Minibinder against a Bdellovibrio pentapeptide repeat protein: mutations at the interface

The target is a pentapeptide repeat-containing protein from Bdellovibrio, and the sequence used here may be one domain of it. Proteins of this family typically coil into a regular, ladder-like stack of short β-strands. The binder is a 93-residue helical minibinder.

Target sequence: MKAIGIFGATFVALLFYSQITLANLLSPSVFSGQKHNEMIYDEKPLAFSQIINASFIHSSFILNHWQQISVKNSSWVKSKLIGTKIISTSIEDVQFTDSDLSGIKCFHCEIKNTKFENVRLDGSRFFHSNFENIEFVNVHFSRADFISSTFKNCTIDNASAKFLPADFIKKNKISIRPTP

Starting binder sequence: DDLSVKEIDDLLKDYFKEARVDEYEGELIYLLNKVSKSKKNAELFVERAFDYLKEKNDDDEWLEALAKAVAKGVGNPEVAIEVLKKLIKKASS

In silico complex, binder last:
């Protein structure tokens, strides 16, 4: 802050609003209803936007900033979302398969009817986020953390469960299933 | 409509209990988005957040996170600029 003068802070605010407006005009709705192969969409801001009925294969969404977006009926396969920051976002009817979500940070997210299969969530942190009807299959949770988060009707396989404390699984009433 | 100092302080204690400095921006964006319906609430929130984060941290890294969160979390650009001006004034003391 002390290295940023009044011009600097005001300029950052104006640049952020113009970048969000431009990104919304050029990008978010174009994900709808399409299969995307080998897409590179790294270090991008998305705000007040939607990813709907989209399929991403071998695609990269590394170090993104998602703010107040809706992700629905979509999938990522063999894809990377490493370090992506997600704020006040709804994720519903989504599947992540064979994908790397390491270091993802989710703030006040609503995640519903979603499956994580063969996924890395190492070092991920979820703050005040609600999980409903979630399935975790062969997920790596090394150093993952769920802070002030809730779980309802969630299941986890044996391979994934070993990364989480037993009392955490019991407290959140997460059902354990055999690894397929 | 109007938030009290106590309500804001309680939110800050709850939401920053386990957050690391590199996570402050995300929490602050959420909170500012919820409270910035009025300029008065946004200004009071930032004033309280400044005092809270200054006391909680030994260095100044939180200042950048707070400034970025005002820019990104206050939905009205004119209000965001006014709040940033007050933040800069407070930080200049």
């Amino acid at each position: 802050m002390k290295a940023i003068g009044i011009f600097g802070a005001t300029f950052v605010a104006l640049l952020f609003y113009s970048q969000i407006t431009l990104a919304n005009l050029l990008s978010p709705s174009v994900f709808s209803g399409q299969k995307h192969n080998e897409m590179i969409y790294d270090e991008k801001p998305l705000a007040f936007s939607q990813i709907i009925n989209a399929s991403f294969i071998h695609s990269s969404f590394i170090l993104n900033h998602w703010q107040q977006i809706s992700v629905k009926n979509s999938s990522w396969v063999k894809s990377k979302l490493i370090g992506t920051k997600i704020i006040s976002t709804s994720i519903e009817d989504v599947q992540f398969t064979d994908s790397d979500l390491s270091g993802i940070k989710c703030f006040h997210c609503e995640i519903k009817n979603t499956k994580f299969e063969n996924v890395r969530l190492d070092g991920s942190r979820f703050f005040h986020s609600n999980f409903e009807n979630i399935e975790f299959v062969n997920v790596h949770f090394s150093r993952a953390d769920f802070i002030s988060s809730t779980f309802k009707n969630c299941t986890i396989d044996n391979a994934s469960a070993k990364f989480l404390p037993a009392d955490f699984i019991k407290k959140n009433k997460i059902s354990i299933r055999p690894t397929p | 409509d109007d938030l009290s100092v106590k309500e804001i302080d309680d939110l800050l204690k709850d939401y920053f209990k386990e957050a690391r400095v590199d996570e402050y921006e995300g929490e602050l964006i959420y909170l500012l988005n919820k409270v910035s319906k009025s300029k008065k609430n946004a200004e009071l929130f930032v004033e309280r957040a400044f005092d809270y984060l200054k006391e909680k941290n030994d260095d100044d890294e939180w200042l950048e996170a707070l400034a970025k969160a005002v820019a990104k979390g206050v939905g009205n650009p004119e209000v965001a600029i006014e709040v940033l001006k007050k933040l800069i004034k407070k930080a200049s003391s």

The site has two parts. One is a face of the strand stack, where the target's K85, K105 and R125 supply positive charge, I87, F107, F127 and I147 supply greasy surface, and H108 and H128 sit in nearby loops. The other is the target's N-terminal helix, with I6, F7, T10, L14 and Y17. In the starting model, binder helix 2 covered the strand face, with D22, E23 and E25 forming salt bridges to the basic residues, while helices 4 and 5 lay along the N-terminal helix.

Structures and binding effects here are all computed, not measured, and experiments might show something different. Each round was compared with the baseline, meaning the best design up to that point.

Round 1. The mutation was G26L, in helix 2, and it came out behind the baseline in the prediction. G26 had only grazed the target's I87 and F107; L26 lay against both, and against K85 as well. Around it, however, E23 lost its contact with F127 and E25 lost its salt bridge with K85, while R20 gained one with D145. A likely reason is that the bulkier side chain crowded a close-fitting spot. The baseline stayed as it was.

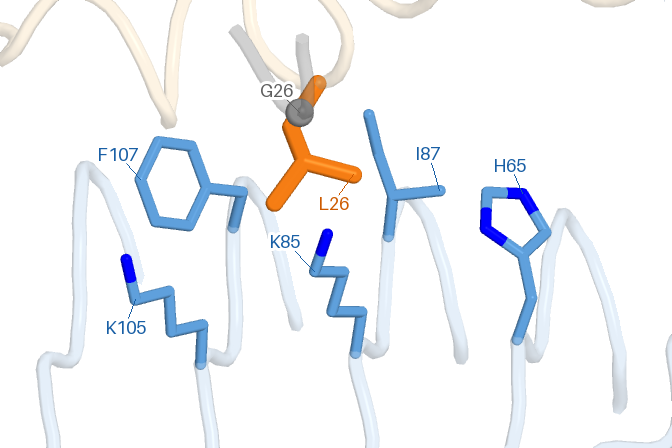
G26L, with the old side chain in gray, the new one in orange and the target's H65, K85, I87, K105 and F107 in blue. Here and below, any dashes link polar atoms that lie close in one sampled model; the text counts only contacts that most of the models share.

Round 2. E18A/I29M/L84V were made together, and the predicted effect was strongly negative. In the baseline, E18 touched I147 and its backbone hydrogen-bonded to R125, I29 sat against Q67 and I87, and L84 rested on A9. The model could not place the variant reliably, so its new contacts are unknown. All three mutations changed the size or shape of a side chain at the interface, but nothing here shows which did the harm. The baseline was kept.

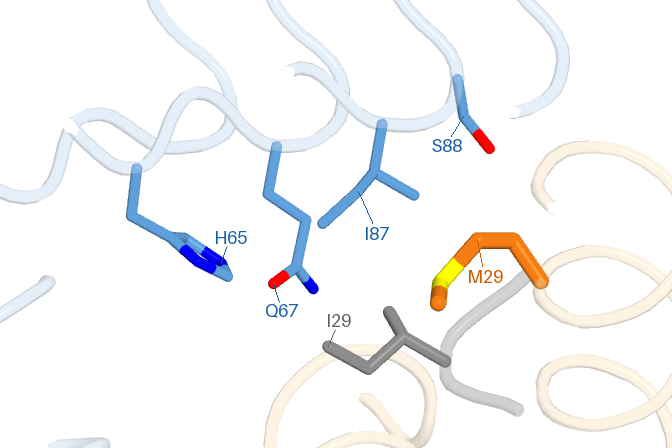
I29M, laid onto the earlier design's pose, with the target's H65, Q67, I87 and S88.

Round 3. The mutation was E27H, in the middle of helix 2, and it was predicted to boost binding. E27 had lain against F107 and F127 and hydrogen-bonded to H108. H27 kept the contact with both phenylalanines but not the hydrogen bond, while the binder's Y30 picked up one to H108. E25 also lost its salt bridge with K85. An aromatic ring probably suits this phenylalanine surface better than a charged carboxylate does. E27H became part of the baseline.

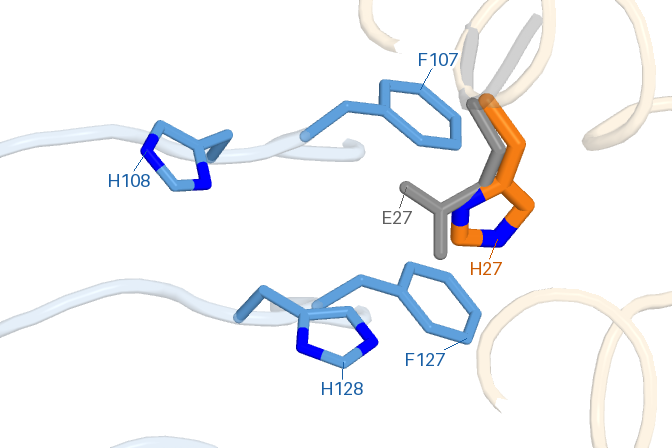
E27H beside the target's F107, H108, F127 and H128.

Round 4. The mutation was Y30N, one helical turn further along, and binding was predicted to diminish sharply. Y30 had both rested against H108 and hydrogen-bonded to it. No trustworthy pose emerged for N30. Asparagine can also hydrogen-bond, so the loss of the large aromatic ring is the likelier problem. The baseline did not change.

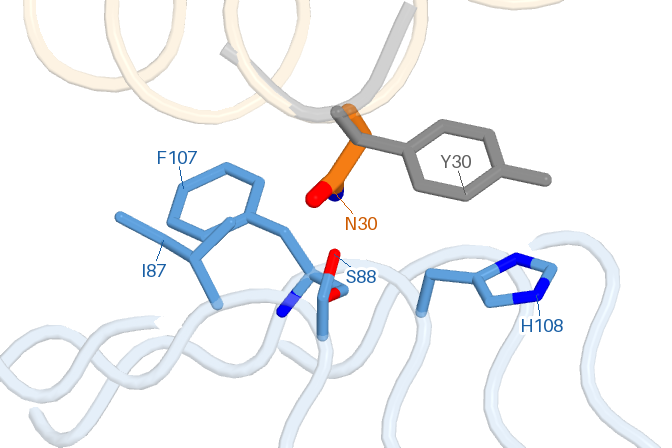
Y30N, laid onto the earlier design's pose, with the target's I87, S88, F107 and H108.

Round 5. The mutation was L84R, in helix 5, and it fell far behind in the prediction. L84 had no steady contact in the current baseline, though it faced the target's N-terminal helix. R84 reached F16 and I20, but the whole pose shifted: N33 lost its hydrogen bond to Q68, and A71 and K72 lost their contacts with A13 and F16. A long, charged side chain was probably a poor match for this mostly greasy helix. The mutation was dropped.

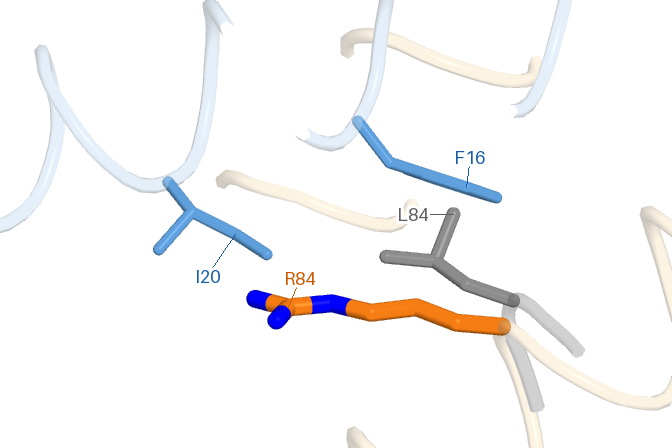
L84R, with the old binder laid onto the new pose, near the target's F16 and I20.

Round 6. Y15L/L63M/I88F were combined, and the predicted effect was strongly negative. Y15 had lain against H128, L63 had just brushed M1, and I88 had sat on I6. The variant's pose was too uncertain to read contacts from. The set swapped an aromatic for an aliphatic at one site and did the reverse at another, and the damage cannot be assigned to any one of them. The baseline stood.

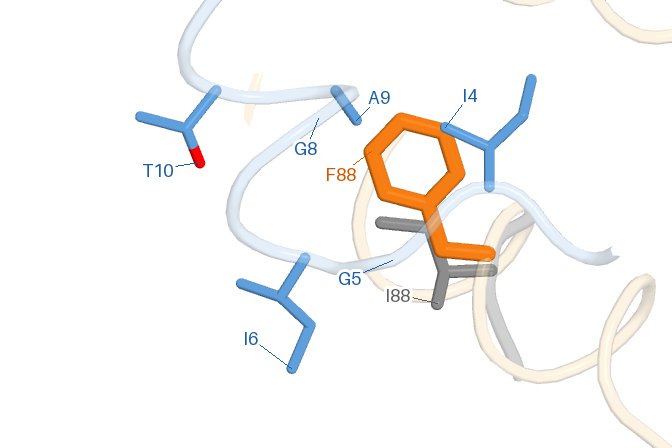
I88F, laid onto the earlier design's pose, with the target's I4, G5, I6, G8, A9 and T10.

Round 7. The mutation was P77G, in helix 5, and the prediction put it level with the baseline. P77 had rested against the target's Y17, which G77 merely skimmed. Elsewhere the hydrogen bond to H108 passed from Y30 to Y15. The proline's contact with Y17 therefore seems to add little. The mutation was not carried forward.

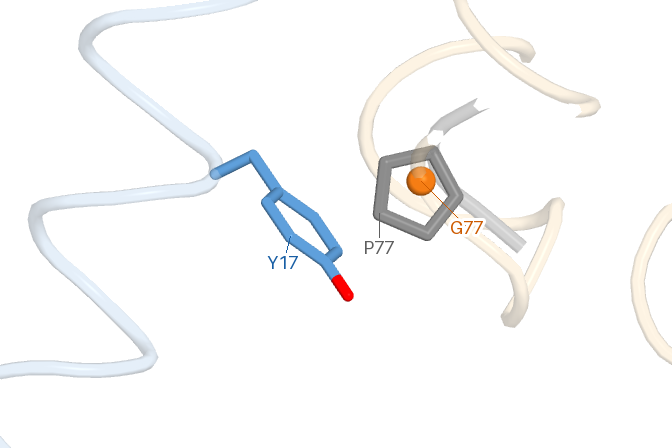
P77G next to the target's Y17.

Round 8. The mutation was K72E, in helix 4, and it was predicted to diminish binding. K72 had lain along F16, with its backbone hydrogen-bonded to Q67. E72 kept that backbone bond and added hydrogen bonds to Y17 and H65, yet the pose shifted and I88 lost its contact with I6. The new polar contacts do not explain the poorer result; the shift may have cost more than they returned. The baseline remained.

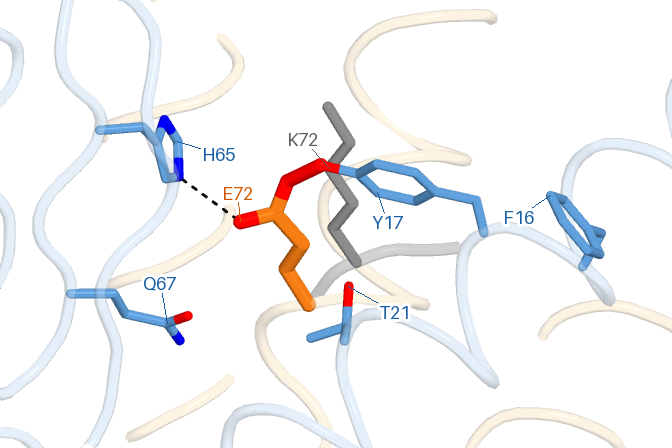
K72E with the target's F16, Y17, T21, H65 and Q67.

Round 9. The mutation was E18N, in the loop before helix 2, and its predicted effect was neutral. Both residues touched I147 and hydrogen-bonded to R125 through the backbone. As that bond does not come from the side chain, and the contact with I147 survived, the glutamate's charge probably matters little here. The baseline was unchanged.

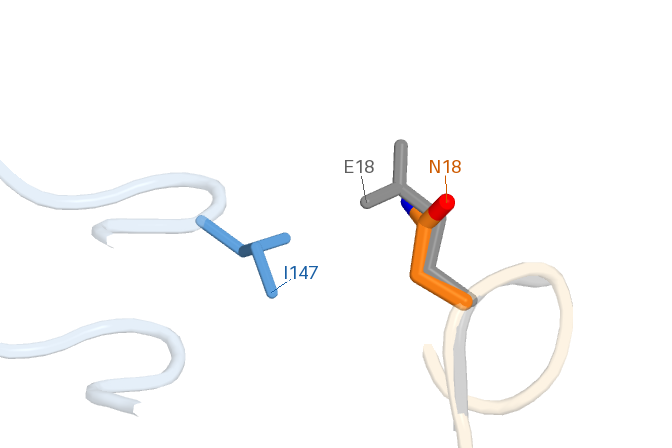
E18N near the target's I147.

Round 10. The mutation was A67V, in helix 4, and it made no real difference in the prediction. A67 had no steady contact with the target, while V67 lay against I4. This small greasy contact, near the start of the target chain, was apparently worth little. A67 was retained.

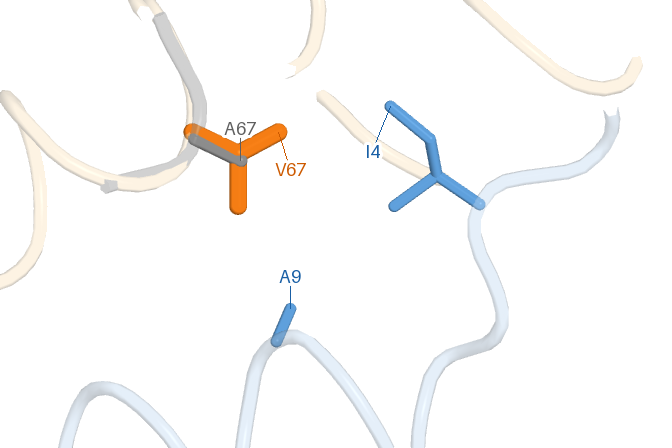
A67V with the target's I4 and A9.

Round 11. The mutation was K72F, at the position already tried as glutamate, and it too came out behind in the prediction. F72 held on to F16 and the backbone hydrogen bond to Q67, and added contacts with A13 and H65. More greasy contact did not help, and the contacts do not say why. Both replacements removed lysine's positive charge, which may matter, although no modelled contact shows what that charge was doing. The baseline kept K72.

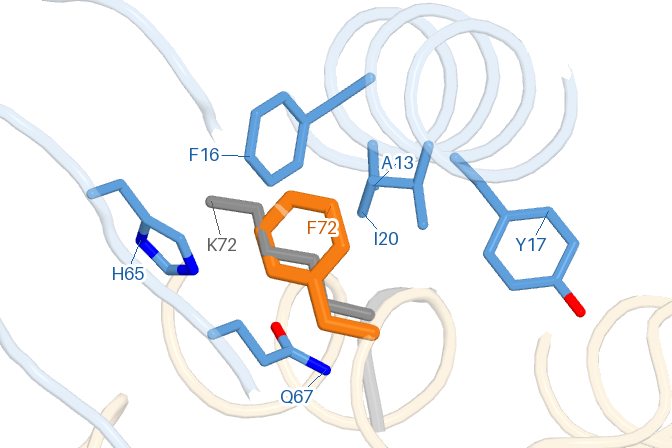
K72F among the target's A13, F16, Y17, I20, H65 and Q67.

Round 12. D60F/L63F/S92Y were made together, and the prediction hardly moved. D60 and L63 had only brushed the first residues of the target, and S92 had touched nothing steadily. Afterwards F60 lay on K2, F63 on I4 and Y92 on A3, while Y30 lost its hydrogen bond to H108. Aromatic contacts at this end of the target seem to bring little, though individual effects could have cancelled out. None of the three was adopted.

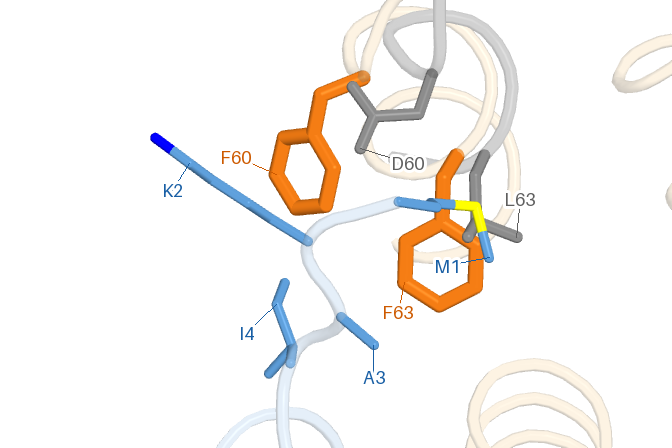
D60F and L63F near the target's M1, K2, A3 and I4.

Round 13. The mutation was E25A, in helix 2, and the predicted effect was negative. E25 only skirted H65 in this baseline, and A25 had no steady contact at all. That small loss hardly accounts for the result. E25 had bridged to K85 in the starting model, so its negative charge may still help near the target's basic residues. E25 stayed.

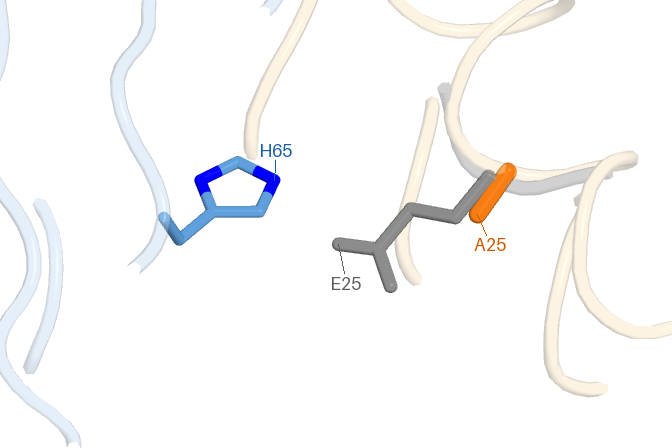
E25A near the target's H65.

Round 14. The mutation was G75R, in the loop between helices 4 and 5, and it came out ahead in the prediction. Glycine and arginine alike made only marginal contact with Y17, so the modelled contacts do not explain the gain. G75R joined E27H in the baseline.

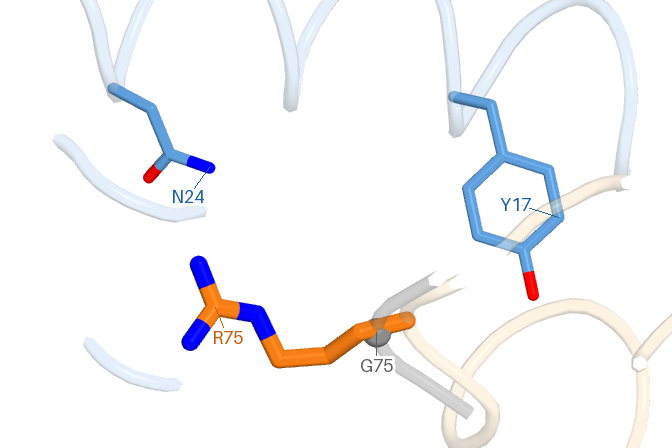
G75R near the target's Y17 and N24.

Round 15. The mutation was D1S, at the start of the binder, and its predicted binding matched the baseline's. Neither residue had a steady contact with the target, which fits the lack of effect. D1 was left in place.

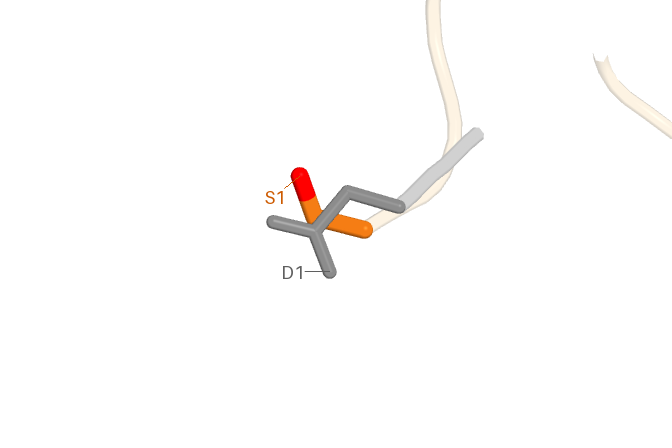
D1S, with no target residue close enough to be drawn.

Round 16. The mutation was Y15W, in helix 1, and it was predicted to weaken binding. Y15 had rested against H128; W15 lay against both H108 and H128. The wider contact brought no benefit, perhaps because the larger ring fitted poorly between helix 1 and the histidines. The baseline kept Y15.

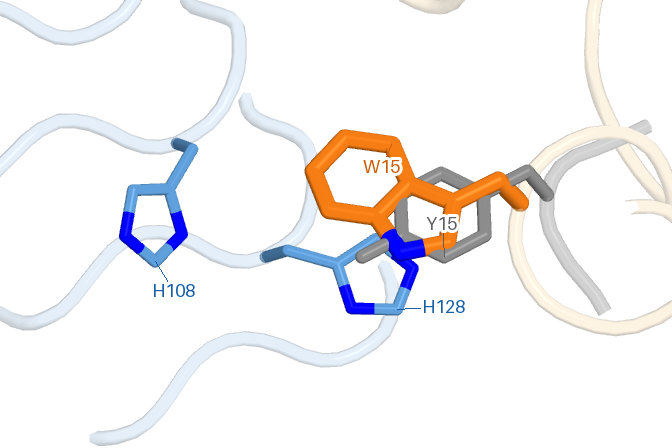
Y15W beside the target's H108 and H128.

Round 17. D1S/Y15N/N33D were made together, and they were predicted to boost binding. N15 gave up the tyrosine's contact with H128 but hydrogen-bonded to H108, and the backbone of neighboring D14 gained a hydrogen bond to H128. D33 kept the hydrogen bond to Q68 that N33 had made. D1S had been neutral alone, so the gain more likely came from Y15N, N33D or the two together. A small polar side chain may suit the histidine loops. All three mutations entered the baseline.

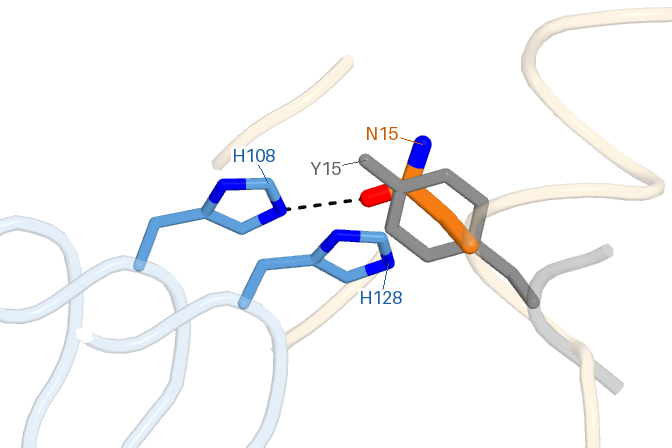
Y15N with the target's H108 and H128.

The best design overall carried D1S/Y15N/E27H/N33D/G75R and was predicted to bind far better than the starting one. In its model, R75 also rested against the target's F48.

Final binder sequence: SDLSVKEIDDLLKDNFKEARVDEYEGHLIYLLDKVSKSKKNAELFVERAFDYLKEKNDDDEWLEALAKAVAKGVRNPEVAIEVLKKLIKKASS

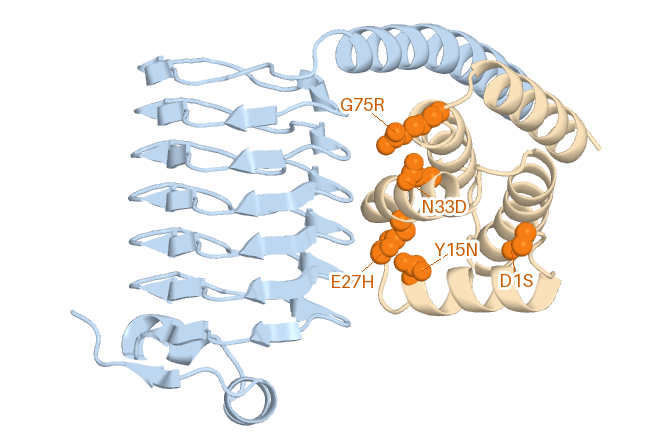
The whole final complex, with the target in pale blue, the binder in pale orange and the side chains that differ from the start as orange spheres.

What this target wants from a binder

The predictions favor a binder whose helix 2 carries the interface. Acidic side chains belong opposite the target's K85, K105 and R125: D22 and E23 hold salt bridges there in the final model, although neither was varied, and removing the charge of E25 was unfavorable. Position 27 favors an aromatic histidine against F107 and F127, and position 30 favors tyrosine against H108. Position 26 is best left as glycine, since leucine scored worse despite touching more.

At position 15, tryptophan was unfavorable, while asparagine appeared in a favorable combination; a small polar residue facing H108 is a reasonable choice, but not one tested alone. The same caution applies to aspartate at 33, which can hydrogen-bond to Q68.

Along the target's N-terminal helix, the predictions favor keeping lysine at 72 and avoiding arginine at 84. Arginine at 75 helped for reasons the contacts do not show. Extra greasy contacts with the first few target residues brought no clear gain. More contact was not reliably better: the predictions reward side chains that match the local charge and space without disturbing the rest of the pose.